# A minibinder against a bacterial CheX-like protein

The binder covered a surface of a bacterial chemotaxis phosphatase CheX-like domain-containing protein, where a helix bearing exposed glutamates ran into a hydrophobic loop. Beside them lay the end of another helix, a second loop and further acidic side chains. The 70-residue binder faced this surface with two helices.

Target sequence: MSKKLETELYKAATLTFEELGFLLPTPEINEQQLNAQAEAAVSVDFEGPFSGKLLLRVYGGLLPIIAANMLGQEDAPSETLQRDALGEIVNVICGNMLPGIAGSKDVFHVSSPRAAESTDLPPVAEVQVGLGLGRADLLLFVSKYPALAEE

Starting binder sequence: NMLEGASAEEKREQIARGQELYARLYPKVKAAQDAGDNSARYRRLLATFKRAVRFLRENGVEVTYNLKLQ

Computed backbone of the complex, before any changes:
């Protein structure tokens, strides 16, 4: 069910932002966070017992903060390091999410992060995480369901 | 400052989340330090732990730990 997928996605996202980026989720998404300027997007593909894509969009100037925190420094690192940090974030969110959905024994291959591209299919789960003055949107797409593929 | 402009209730909730993060990280940092871990993973974990401690202290939360952070 999409509520279970959203719960696992939100848990994986918040865990990752807290532990890698020291960004504490706000209880609700406020108007400033909703209207925050789009900053960057990245995605990873995964393949295993089921296959899909996880897309991450960040808004409101989060990248410099995330990257600085992950490197343990006060100053914003280069734009290249900022984008590398975003790629690592989406990769780790995916790695935290998949065991919650599929079980810890299932094995997945996860692609290198890449620039996000739209898909024609609607997401099976979508969550927003409020972070400081900005937000992160996570969209999960599933292209193969082993249990449902025969229908 | 992530708490700038937040309501009193929002500030309390953010502090509680910081305390929860601190509680989750402390045993991981302790175990890694006791094992002599020198990995990049450990250094990242320690960096986040230090930020959590600073955040809590800046917001009036007393924080004590039995770790070597230098």
């Amino acid at each position: 069910m999409s509520k279970k997928l959203e719960t696992e996605l939100y848990k994986a996202a918040t865990l990752t932002f807290e532990e890698l980026g020291f960004l504490l989720p706000t209880p609700e998404i406020n108007e400033q966070q909703l209207n925050a300027q789009a900053e960057a997007a990245v995605s990873v593909d995964f393949e295993g017992p089921f296959s899909g894509k996880l897309l991450l969009r960040v808004y409101g100037g989060l990248l410099p903060i995330i990257a600085a925190n992950m490197l343990g420094q006060e100053d914003a690192p280069s734009e290249t390091l900022q984008r590398d940090a975003l790629g690592e974030i989406v990769n780790v969110i995916c790695g935290n999410m998949l065991p919650g959905i599929a079980g810890s024994k299932d094995v997945f291959h996860v692609s290198s992060p890449r620039a996000a591209e739209s898909t024609d299919l609607p997401p099976v789960a979508e969550v927003q995480v409020g972070l400081g003055l900005g937000r992160a949107d996570l969209l999960l797409f599933v292209s193969k369901y082993p249990a449902l593929a025969e229908e | 400052n992530m708490l700038e402009g937040a309501s009193a209730e929002e500030k309390r909730e953010q502090i509680a989340r910081g305390q929860e993060l601190y509680a989750r990280l402390y045993p991981k940092v302790k175990a890694a330090q006791d094992a002599g871990d020198n990995s990049a993973r450990y250094r990242r974990l320690l960096a986040t732990f230090k930020r959590a401690v600073r955040f809590l202290r800046e917001n009036g939360v007393e924080v004590t730990y039995n770790l070597k952070l230098q």

All structures and mutational effects described here came from computation, and none was measured in the laboratory. Each variant was made from, and compared with, the best design up to that point, called the parent.

## The second helix and the acidic side chains

The variant carrying A40R and A47N was expected to be a much stronger binder than the starting design. In the binder's second helix, Ala47 had only grazed target Asn69 and Gly72, whereas Asn47 hydrogen-bonded to the backbone of Met70 and rested against Gly72. Binder Arg40 came just within reach of target Glu88, where alanine had made no lasting contact. A short amide suits exposed backbone, so Asn47 offered a plausible explanation, although neither mutation was tested alone. Both were carried forward.

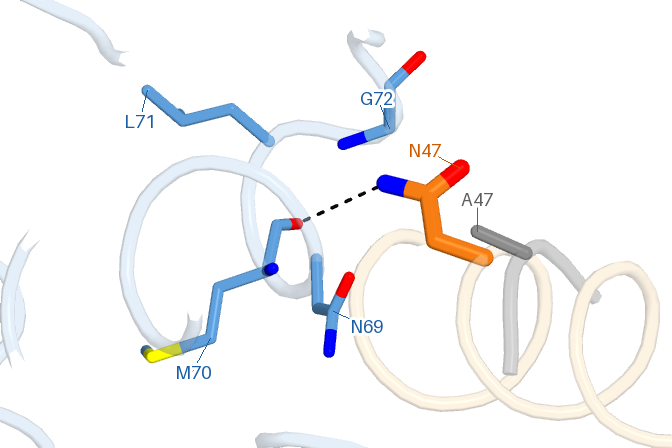
A47N, with the old side chain in gray, the new one in orange and target Asn69, Met70, Leu71 and Gly72 in blue. These views use one predicted model apiece and draw its polar contacts as dashes; a bond that most other predictions lack is treated as absent in the text.

Combining L25F with R54E gave what was expected to be a much weaker binder, and the parent was kept. Phe25, in the binder's first helix, lay against target Glu19 as leucine had, but the salt bridge from binder Lys28 to that glutamate disappeared. In the second helix, Glu54 lost the salt bridge that arginine had made with target Glu74. Both the bulkier ring and a negative charge near an acidic surface may have contributed.

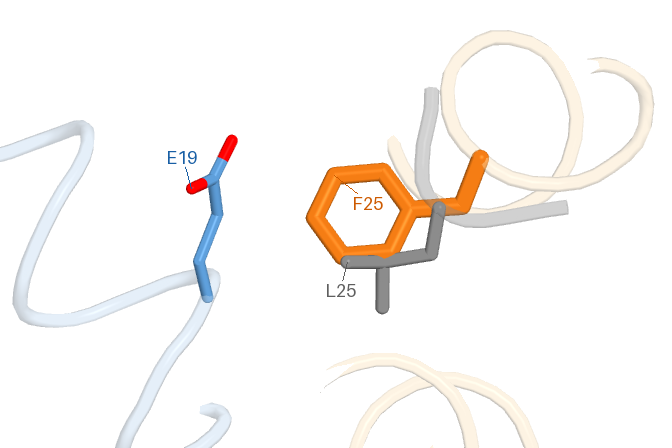
L25F beside target Glu19.

With L45V and R54M, the design was expected to be a weaker binder, so neither was retained. Binder residue 45 only brushed target Glu19 as either leucine or valine. Uncharged Met54 could not replace the salt bridge to target Glu74, although binder Thr48 gained a hydrogen bond to the backbone of target Leu20. Both replacements of Arg54 thus pointed to a role for its positive charge, without isolating it.

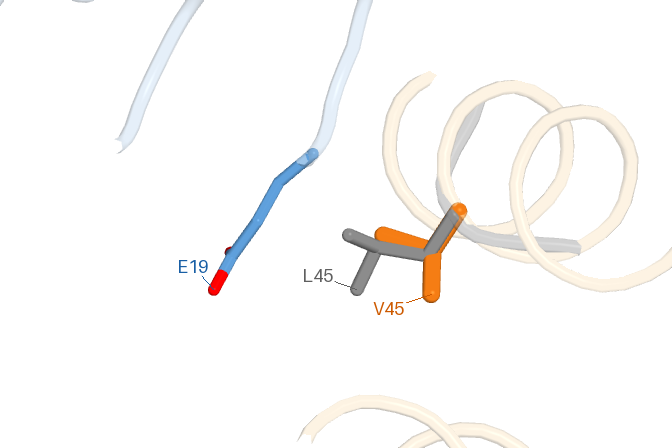
L45V beside target Glu19.

## The N-terminal loop and first helix

The single mutation A6F was expected to make a stronger binder. Ala6, in the binder's N-terminal loop, had no regular partner, but the phenyl ring reached target Gly132. Binder Glu13 also settled against target Pro27, and binder Gln14 formed a hydrogen bond to the backbone of target Leu24. A larger hydrophobic side chain may have helped seat this end of the binder. This variant became the parent.

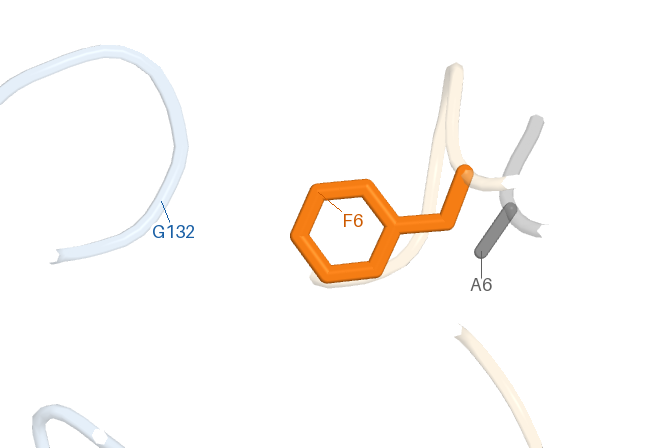
A6F near target Gly132.

R17L left the expected binding about the same and was not adopted. Binder Arg17 had paired with target Glu18 and lain against Leu24 and Pro25, of which leucine kept only Leu24. Binder Glu13 also slipped from target Pro27. New packing of binder Leu21 on target Leu24, and of binder Leu45 on target Glu19, may have offset these losses.

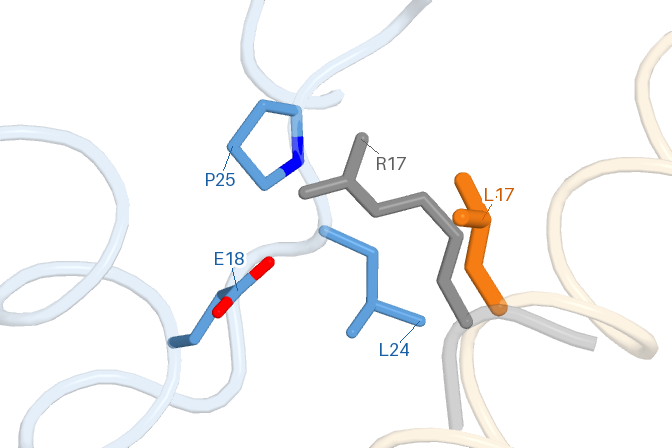
R17L with target Glu18, Leu24 and Pro25.

## The end of the target's acidic helix and the adjoining loop

A stronger binder was expected from R41L together with T48S. Binder Thr48 had packed against target Glu19 and Phe22 while hydrogen-bonding to the Glu19 backbone. Serine gave up that packing but bonded to the backbones of both Glu19 and Leu20. Binder Leu41 lightly touched target Leu20, where arginine had made no stable contact, and binder Leu21, Arg44 and Leu45 all gained packing. Removing threonine's methyl group may have allowed a closer fit, but its effect could not be separated from that of Leu41. Both mutations passed into the parent.

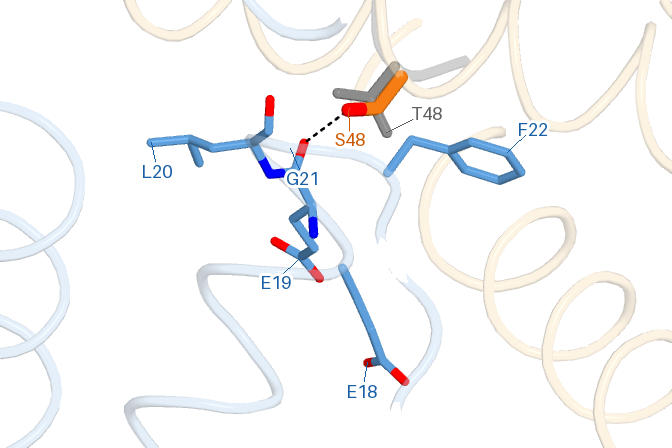
T48S with target residues Glu18 through Phe22.

The E13Y and Q14F variant was expected to be neither stronger nor weaker as a binder, and was set aside. Binder Tyr13 packed against target Pro27, which glutamate had only skimmed, and hydrogen-bonded to the Pro25 backbone. Binder Phe14 exchanged glutamine's bond to the target Leu24 backbone for packing on Leu24 and Thr26. Meanwhile, binder Met2, Phe6 and Leu21 lost contacts, suggesting that the rings redistributed the interface without improving it.

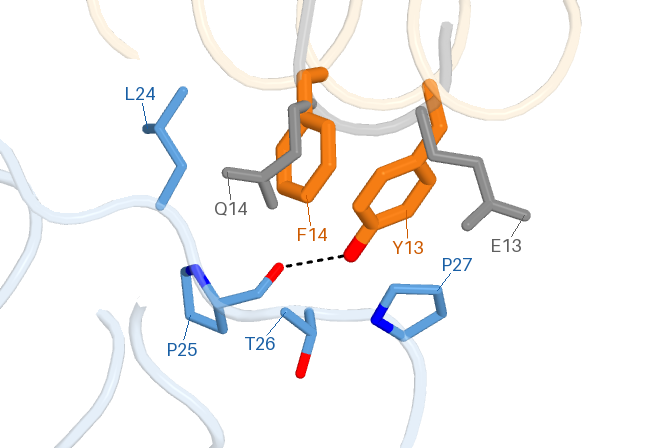
Q14F and E13Y with target Leu24, Pro25, Thr26 and Pro27.

Pairing E13T with R40N made little difference to predicted binding, and the parent stayed. Binder Thr13 rested on target Pro27, and binder Asn40 hydrogen-bonded to target Glu88. Each replaced a marginal contact, but interactions at the rim of an interface compete with water and may add little.

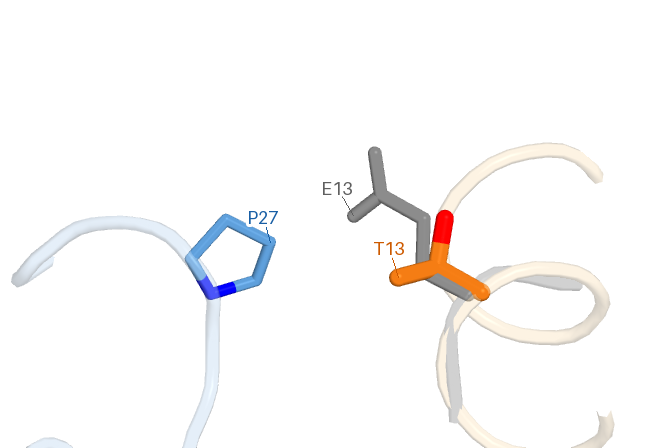
E13T beside target Pro27.

L45R with S48A was expected to bind about as well as the parent, which was retained. Binder Arg45 turned leucine's packing on target Glu19 into a salt bridge. Ala48, lacking a hydroxyl, lost serine's bonds to the target backbone and simply lay against Glu19, while binder Arg51 gained a salt bridge with target Glu74. Either the new charge pairs compensated, or small size mattered more than hydrogen bonding at position 48.

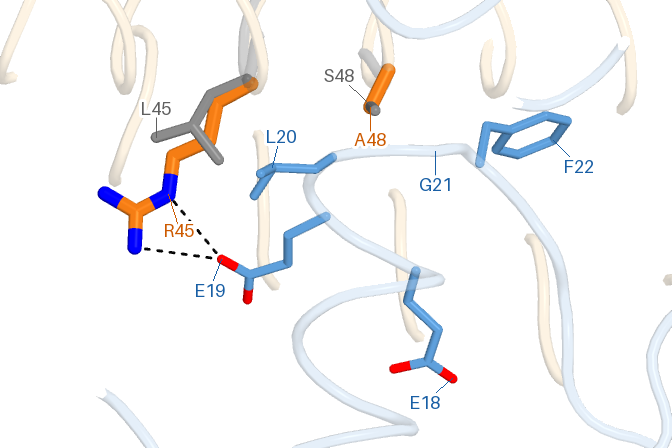
S48A and L45R with target residues Glu18 through Phe22.

F6H and L45N together were expected to yield a weaker binder and were dropped. Binder His6 left target Gly132 and only grazed Thr26. Binder Asn45 traded packing on target Glu19 for a hydrogen bond to its backbone, and binder Leu21 lost touch with target Leu24. Both mutations made a hydrophobic position more polar, and either could have been responsible.

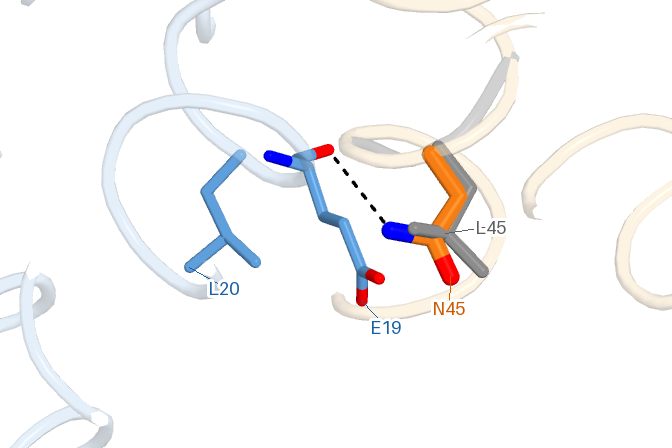
L45N with target Glu19 and Leu20.

F6L alone gave a binder of essentially unchanged predicted strength, so Phe6 remained. Unlike phenylalanine, Leu6 held no steady contact with the target. Packing on target Gly132 therefore seemed dispensable, and the contacts did not fully explain the earlier advantage of phenylalanine over alanine.

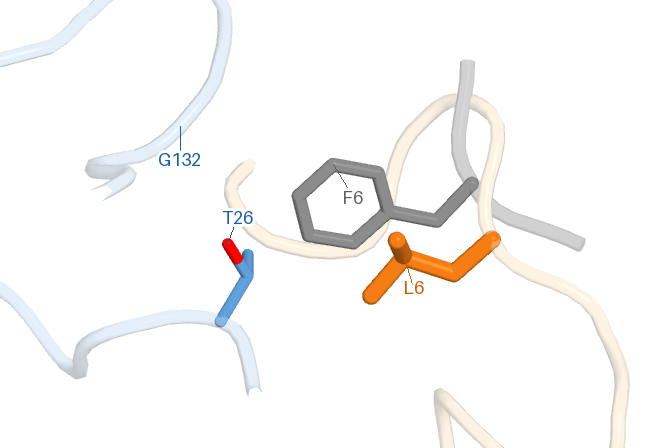
F6L with target Thr26 and Gly132.

## The center of the interface and its polar border

L25Y was expected to produce a much weaker binder and was rejected. Binder Leu25 had touched only target Glu19, whereas tyrosine packed against Glu18, Glu19 and Phe22 and hydrogen-bonded to the Glu18 backbone. Elsewhere, however, binder Phe6, Gln14 and Arg17 lost their respective contacts with target Gly132, Leu24 and Pro25. The large ring probably displaced the first helix, a reading also consistent with the variant containing Phe25.

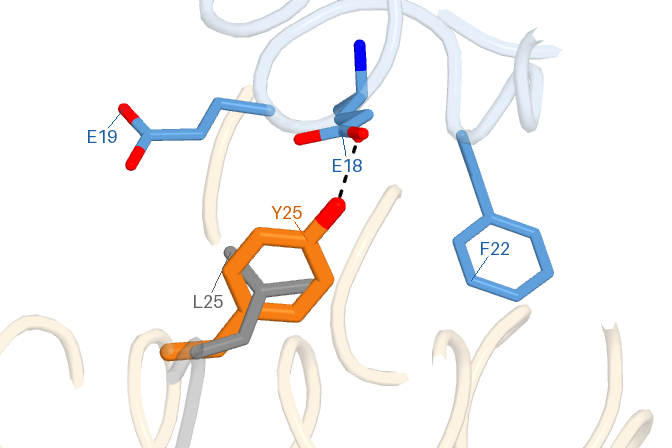
L25Y with target Glu18, Glu19 and Phe22.

For K28R with F55V, the expectation was a much weaker binder, and the parent stood. Binder Arg28 preserved lysine's salt bridge to target Glu19. Binder Phe55 had spanned target Phe22 and Leu24, but valine reached only Phe22, and binder Met2, Phe6 and Gln14 lost contacts too. Poorer coverage of the hydrophobic loop seemed the likelier cause, although an effect of K28R could not be excluded.

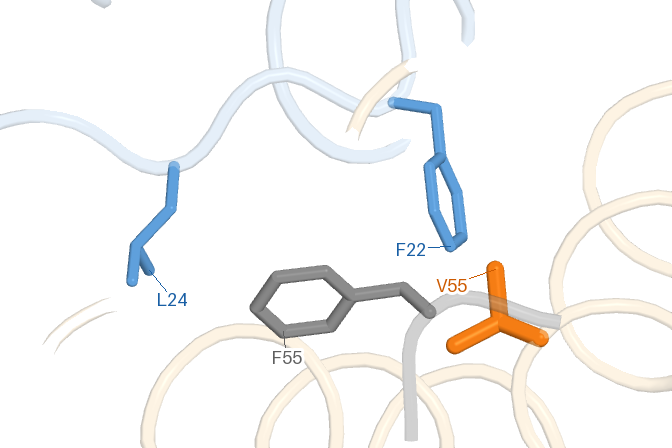
F55V with target Phe22 and Leu24.

The L45R and R51K variant was expected to roughly match the parent and was not carried forward. Binder Arg45 again paired with target Glu19. Lys51 kept arginine's packing on target Phe22 and Asn69, but lost its hydrogen bonds to Asn69 and the backbones of Ala68 and Gln73. A long, positive side chain may have sufficed at position 51, unless the new salt bridge masked a loss.

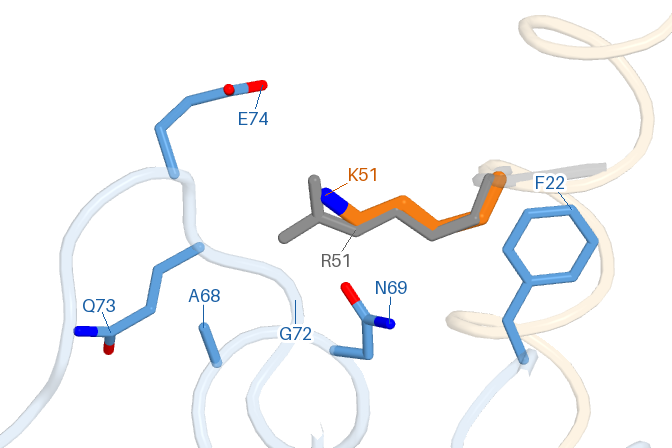
R51K with target Phe22, Ala68, Asn69, Gly72, Gln73 and Glu74.

On its own, L45K brought no appreciable change in expected binding, and leucine was kept. Lysine replaced packing on target Glu19 with a salt bridge, and binder Arg51 gained one with target Glu74. Binder Ser48 switched from the backbones of target Glu19 and Leu20 to that of Glu18. Because binder Arg24 and Lys28 already paired with target Glu19, another positive charge there may have been redundant.

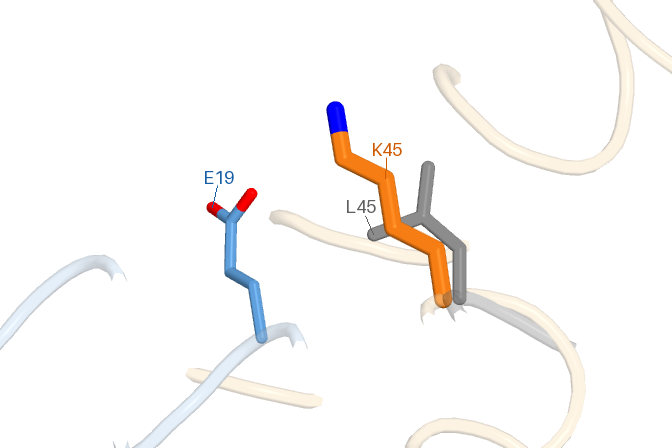
L45K beside target Glu19.

R44Y combined with F55V was expected to be a much weaker binder, and neither mutation was adopted. Binder Tyr44 kept arginine's packing on target Leu20, Met70 and Glu88 but lost the salt bridge to Glu88, which binder Arg40 took over. Val55 again fell short of target Leu24, and binder Met2 and Phe6 lost their packing. The recurring pattern implicated Val55, though it was never tested alone.

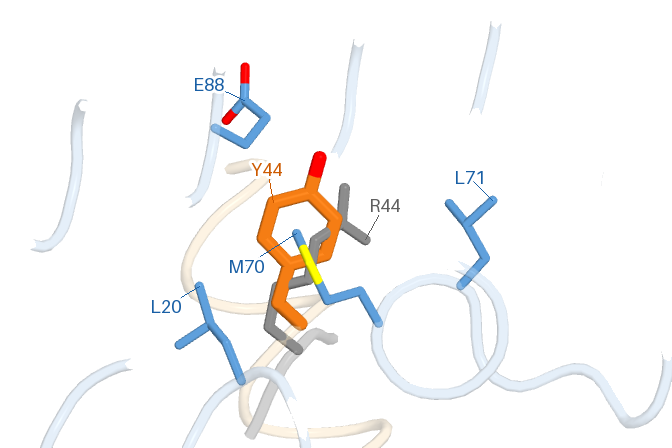
R44Y with target Leu20, Met70, Leu71 and Glu88.

## The interface as a whole

The best design carried A6F, A40R, R41L, A47N and T48S. Its interface was predicted with confidence, and it was expected to be a much stronger binder than the starting design.

Final binder sequence: NMLEGFSAEEKREQIARGQELYARLYPKVKAAQDAGDNSRLYRRLLNSFKRAVRFLRENGVEVTYNLKLQ

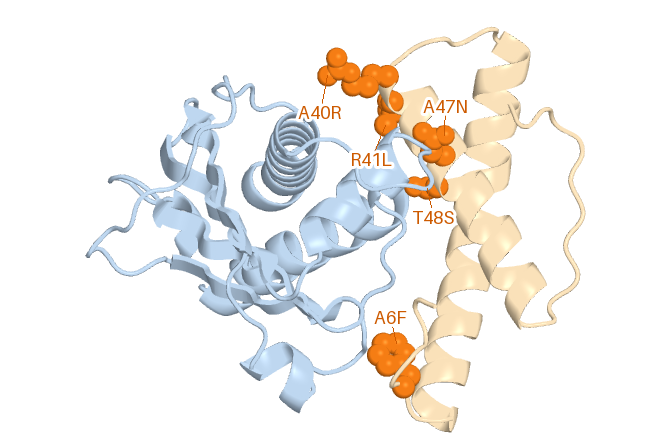
The final complex, with the target in pale blue, the binder in pale orange and side chains that differ from the start as orange spheres.

The predictions favored a hydrophobic center bordered by positive charge. Binder Met2, Leu21 and Phe55 covered target Phe22 and Leu24, while binder Leu25 fitted against target Glu19. Around them, binder Arg17, Arg24, Lys28, Arg44 and Arg54 met target Glu18, Glu19, Glu74 and Glu88, although Arg17 was replaceable.

They also favored a sizable hydrophobic residue at binder position 6, asparagine at 47 to meet the target backbone, and a small residue at 48, the latter two introduced alongside Arg40 and Leu41. Positions 13, 14 and 40 tolerated the later replacements, 45 accepted leucine or a long positive side chain, and 51 accepted arginine or lysine. The predictions argued against an aromatic ring at 25 and, on the evidence of paired mutations, against removing the positive charge at 54 or shrinking Phe55.